Engineer: A loop histidine, with a leucine and a proline just before it, sits at the centre of the site for this 67-residue minibinder. The target is an Actinomycetes ferredoxin subunit of a nitrite reductase or ring-hydroxylating dioxygenase.

The target sequence is: MPTTRRNVLAATGLALPCVLAACGGQPTQQPQPSSSSAPQQQPTTGPLAALADVPVGGGKLVDAGGRKVLLVRTSETEVKGYDPTCPHAGATVQPPTGSTIKCPLHGSTFDTASGSVTGGPAKSGLKTVAVKVEKDQVVLA

The starting binder is: SPYKGMTMEEFSDERAERFEKRFQKMFPGASLNPADFNPAQLKVLQAYMRDFDRAEAEWKKENGLPS

Analyst: That histidine is the target's H106, and both binder helices rest against its loop. The structures and binding effects here are all predictions, so experiments might show something different.

Engineer: The binder's S12, in helix 1, lies against H106. Before I order S12A, does it hurt binding?

Analyst: No, it is predicted to help. A12 keeps the H106 contact and adds the target's P121, probably because a methyl group sits comfortably between those rings. This variant becomes the running best, and each improvement is the base for whatever follows.

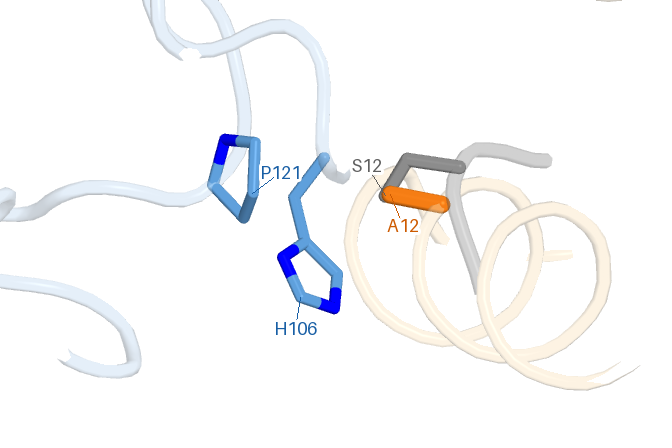
S12A, with the old side chain in gray, the new one in orange, and the target's H106 and P121 in blue. Dashes in these pictures mark polar contacts in a single prediction; a bond that most other predictions lack is treated as absent in the text.

Engineer: A35, in the binder's loop, rests on the target's T92. What does A35G do?

Analyst: It enhances predicted binding and is kept. G35 only grazes the target's K68 and T92, while the binder's N33 gains a hydrogen bond to the T92 backbone. Losing the methyl may let the loop settle more favorably.

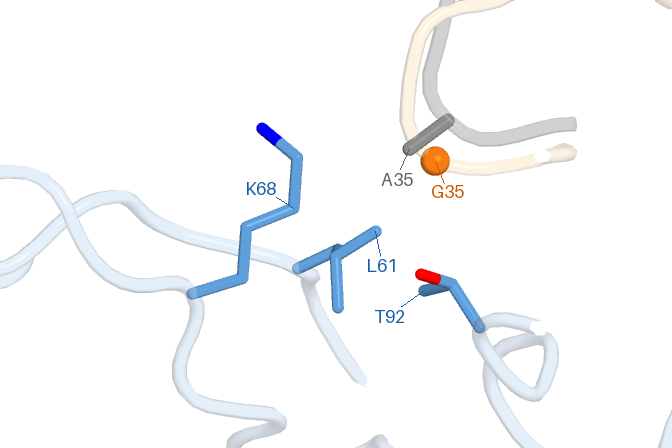
A35G beside the target's L61, K68 and T92.

Engineer: L32, in the same loop, just brushes the target's L105. Is L32V an improvement or a liability?

Analyst: A predicted improvement, so it carries forward. V32 has equally little contact with L105, which leaves the gain unexplained.

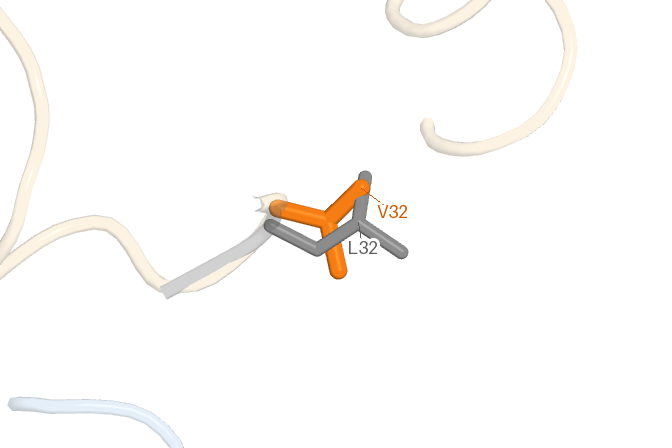
L32V, with no target residue near enough to draw.

Engineer: F52, in helix 2, lies against the target's H106 and G107. Is F52N better, worse or a tie?

Analyst: Far worse in the prediction, so F52 stays. N52 has no stable contact with the target. The binder's N33 gains a hydrogen bond to the target's G90 backbone, but its E9 loses one to the target's H88. A small polar amide probably cannot replace the ring's broad surface.

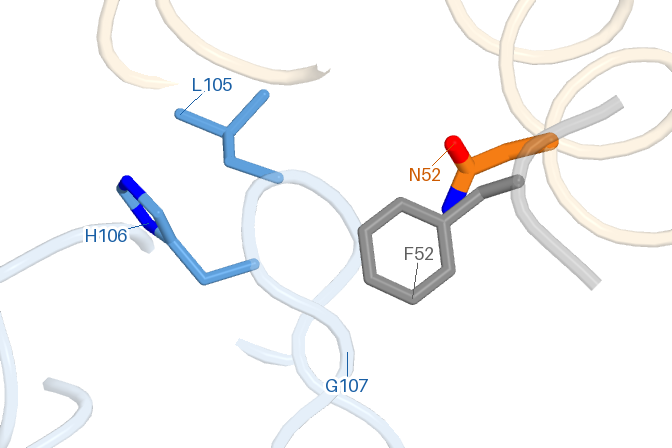
F52N beside the target's L105, H106 and G107.

Engineer: In helix 1, E9 hydrogen-bonds to the target's H88, touches P121 and forms a salt bridge with K123, while the binder's F19 rests on L105. Would E9Q/F19N bind better or worse than the running best?

Analyst: It is expected to bind far worse and is dropped. The variant has no reliable placement on the target. Losing the charge or the aromatic ring could each matter, but the pair doesn't separate them.

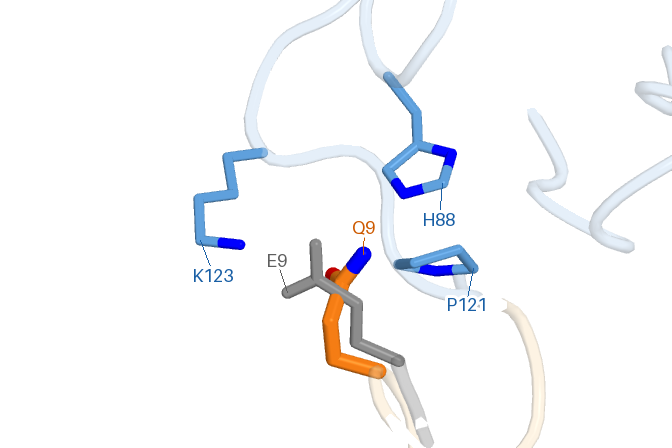
E9Q, with the variant laid onto the earlier design's pose, near the target's H88, P121 and K123.

Engineer: In helix 2, L42 grazes the target's Q94 and Q46 makes no lasting contact. Which way does binding move with L42Q/Q46L?

Analyst: Upward, by the prediction, and both mutations are kept. Q42 hydrogen-bonds to Q94, the binder's M49 picks up contact with Q94, and L46 remains unengaged. Pairing the two amides is a plausible reason, though neither mutation is tested alone.

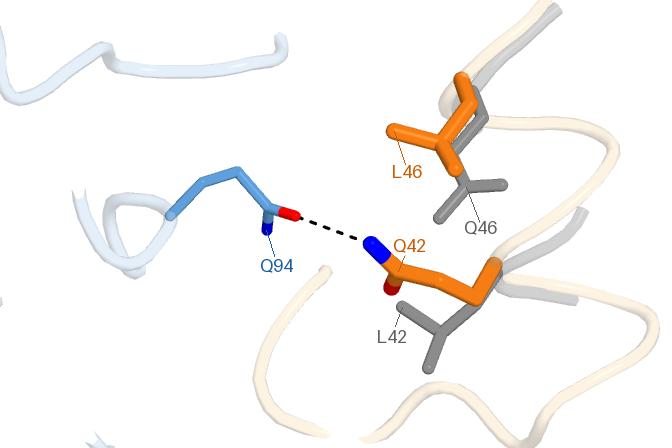
L42Q/Q46L with the target's Q94.

Engineer: The binder's E9 now bonds to H88 and leans on P121. Before E9N goes on the order sheet, does it hurt?

Analyst: Yes, predicted binding suffers, so E9 stays. N9 hardly reaches P121 and lacks the H88 bond, and the binder's A12 loses its P121 contact. Asparagine may be too short, and it also gives up the charge.

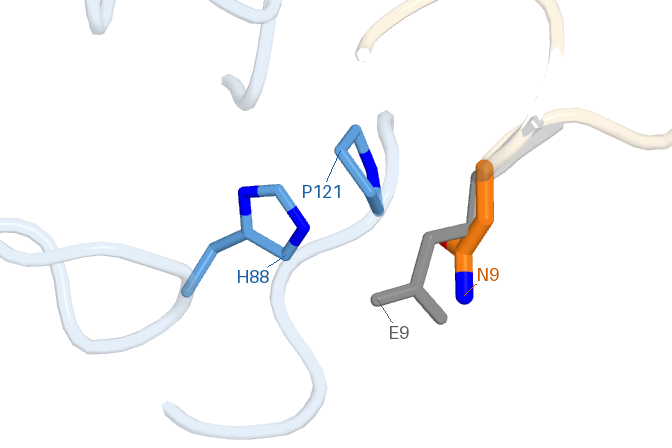
E9N near the target's H88 and P121.

Engineer: D13, also in helix 1, has only faint contact with the target's H88 and H106. Explain what D13S does.

Analyst: It greatly impairs modelled binding and is discarded. S13 only grazes H106, while the binder's E9 loses contact with P121 and its A16 with L105. Aspartate may help position the helix, though its own light contacts hardly explain so large a loss.

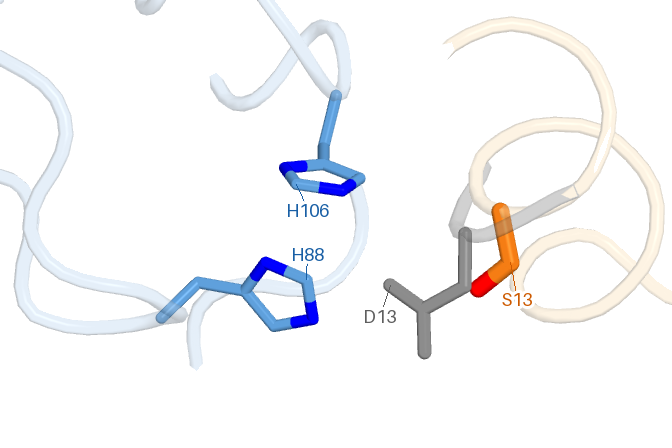
D13S near the target's H88 and H106.

Engineer: The binder's G35 skims the target's K68 and T92. Does G35K improve binding, or is it a liability?

Analyst: It is a severe predicted liability, so G35 stays. No convincing bound arrangement emerges. Lysine probably crowds the loop, and it would bring positive charge near K68.

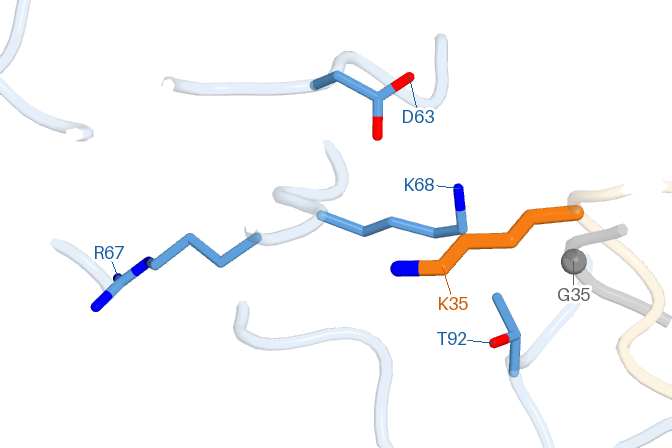
G35K laid onto the earlier design's pose, with the target's D63, R67, K68 and T92.

Engineer: E20 in helix 1 brushes L105, and N33 in the binder's loop hydrogen-bonds to both the backbone and side chain of T92. How would you tag E20K/N33D: better, worse or tie?

Analyst: Better, as computed, and it becomes the running best. K20 still only brushes L105, and D33 keeps both bonds. The binder's D36 gains a salt bridge to the target's K68, and its E9 now also rests against H88. A more acidic loop may suit the nearby lysine, but either mutation could be responsible.

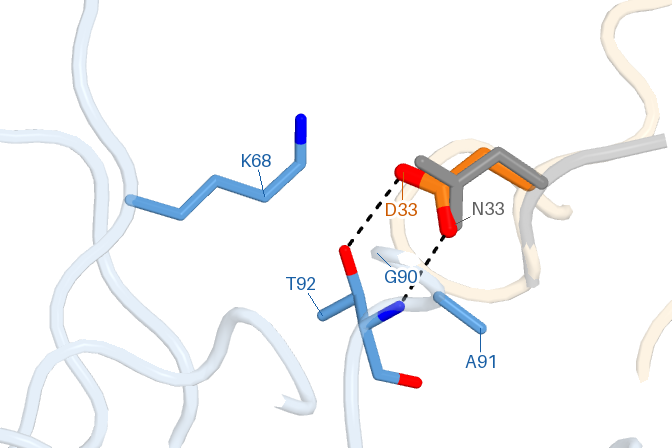
N33D with the target's K68, G90, A91 and T92.

Engineer: The binder's A12 sits against H106. Would the reversal, A12S, bind better or worse than the running best?

Analyst: Neither; the prediction is about the same, and A12 stays. S12 keeps the H106 contact, though the binder's D13 loses a hydrogen bond to H88. Alanine's earlier advantage seems to depend on the surrounding sequence.

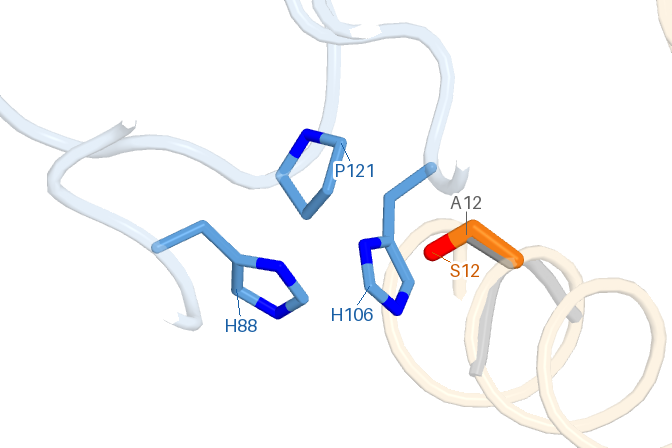
A12S near the target's H88, H106 and P121.

Engineer: With A12 on H106, and helix 2's L45 on the target's P104, in which direction does A12M/L45S take binding?

Analyst: Sharply downward in the prediction, so neither is kept. The binder finds no dependable position. Methionine may overfill the space beside H106, serine may give up hydrophobic contact with P104, or both.

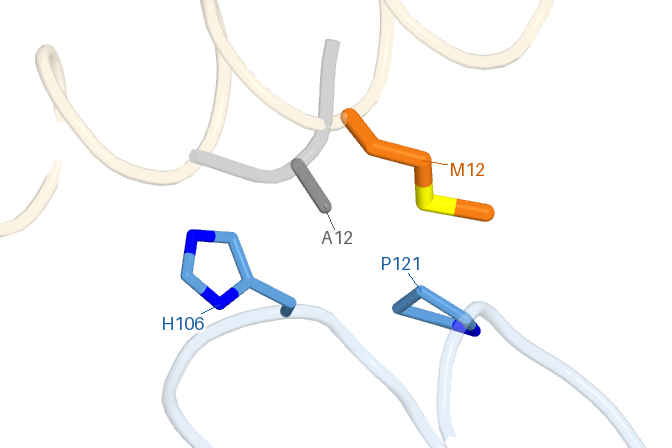
A12M near the target's H106 and P121.

Engineer: P34, in the binder's loop, nestles against the target's P104 and L105. If I order P34Q, does binding suffer?

Analyst: Yes, it is predicted to suffer badly, and P34 stays. Q34 merely grazes K68. The binder's V32 gains contact with L105, but its D33 loses both T92 bonds and its E9 the H88 bond. Proline likely supplies both a nonpolar surface and the stiffness that aligns the loop.

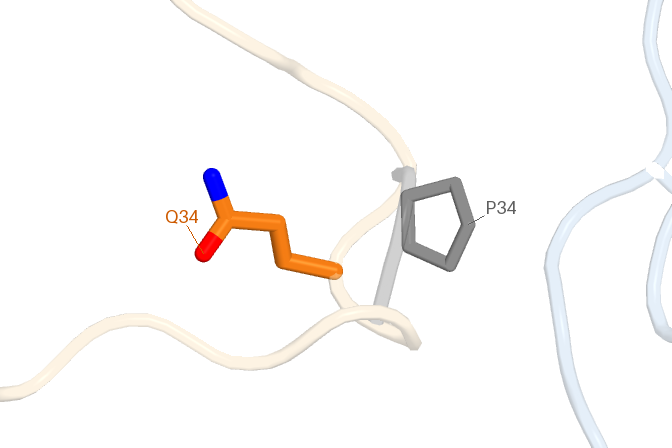
P34Q, with the old binder laid onto the new pose and no target residue close enough to draw.

Engineer: In that loop, D33 bonds to T92 and D36 pairs with K68. What is the effect of D33H/D36Y?

Analyst: It strongly impairs predicted binding and is dropped. H33 has no consistent contact, and Y36 lies against K68 without a salt bridge. The binder's E9 and D13 also lose their bonds to H88. The rings apparently cannot replace the acids' polar pairing, though each mutation's share is unknown.

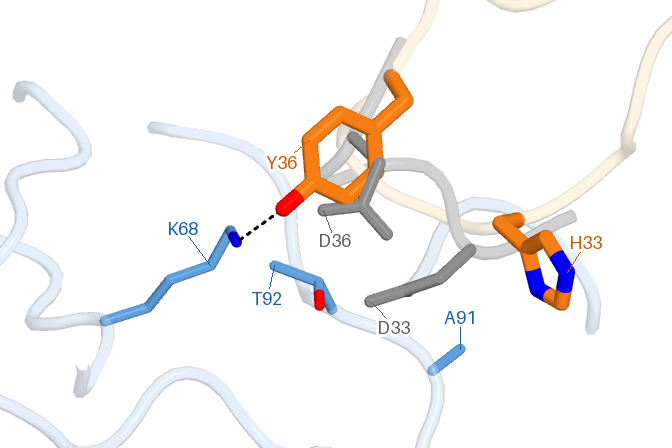
D33H/D36Y with the target's K68, A91 and T92.

Engineer: M49, in helix 2, lies across the target's Q94 and P104. Is M49E a gain or a liability?

Analyst: A large liability, as modelled, so M49 stays. E49 keeps the P104 contact but loses Q94. A charged group probably fits poorly against the proline's nonpolar ring.

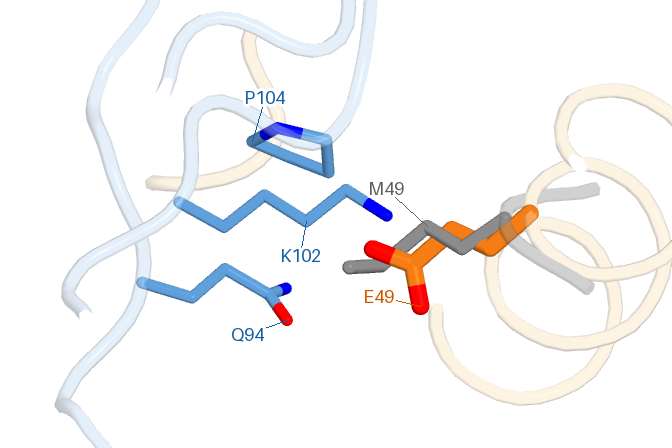
M49E near the target's Q94, K102 and P104.

Engineer: The binder's G35 still only skims K68 and T92. Is G35H better, worse or a tie?

Analyst: Far worse by prediction, and it is discarded. H35 presses against the target's L61, K68 and T92, but the binder loses the D33 bonds to T92 and the D36 salt bridge. Alanine, lysine and histidine all trail glycine here, which suggests that a side chain displaces the loop.

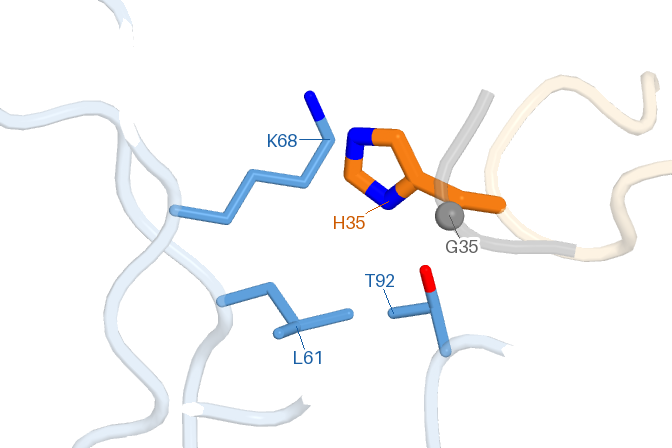
G35H with the target's L61, K68 and T92.

Engineer: Back at the binder's A12, against H106, would A12N bind better or worse than the running best?

Analyst: It is expected to bind far worse, so A12 stays. No trustworthy placement emerges. Since serine is tolerated, size seems a likelier problem than polarity alone.

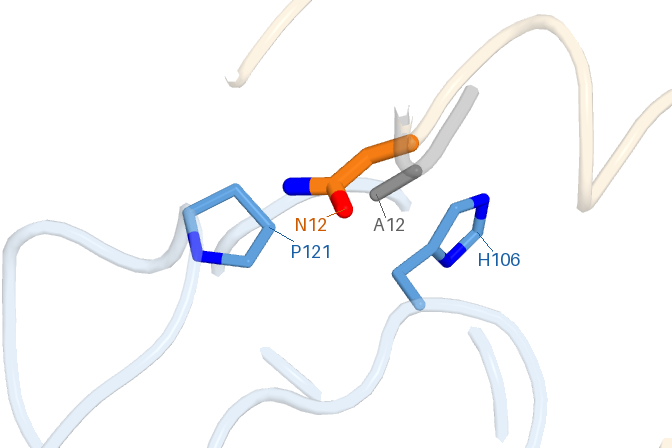
A12N laid onto the earlier design's pose, near the target's H106 and P121.

Engineer: Which design comes out best overall?

Analyst: The one carrying S12A/E20K/L32V/N33D/A35G/L42Q/Q46L. It is predicted to bind far better than the start, with a confidently modelled interface.

Its sequence is: SPYKGMTMEEFADERAERFKKRFQKMFPGASVDPGDFNPAQQKVLLAYMRDFDRAEAEWKKENGLPS

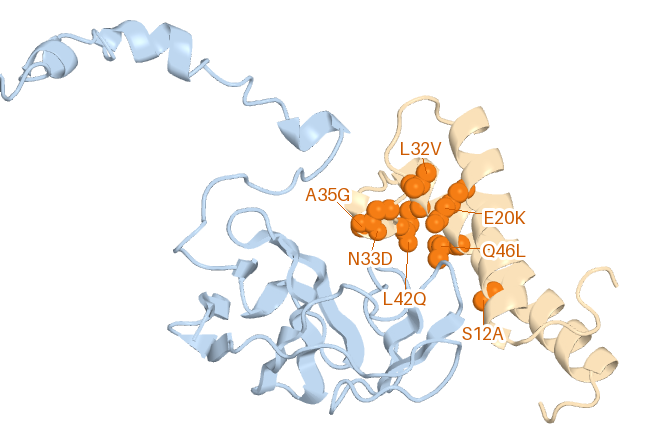
The final complex, with the target in pale blue, the binder in pale orange, and side chains that differ from the start as orange spheres.

Engineer: So what does this target want from a binder?

Analyst: The predictions favor a largely nonpolar cover over the target's P104 to G107, supplied by the binder's A12, A16, F19, P34, L45, Y48, M49 and F52. Single mutations support a small residue at 12, proline at 34, methionine over an acid at 49, and an aromatic ring over a small amide at 52. F19 and L45 change only in pairs, so their case is less certain.

Around that cover, the predictions favor polar partners: the binder's E9 and D13 for the target's H88, D33 for T92, D36 for K68, and Q42 for Q94. The binder's M8 also rests on the target's G120 and P121, its Y48 bonds to the L105 backbone, and its D53 pairs with K102, though no variant tests these.

They favor keeping glycine at binder position 35, and avoiding bulk at 12 or shorter, neutral replacements for the acids at 9 and 13. Extra contact from the loop is a poor trade when it costs the bonds to the target's T92 and K68.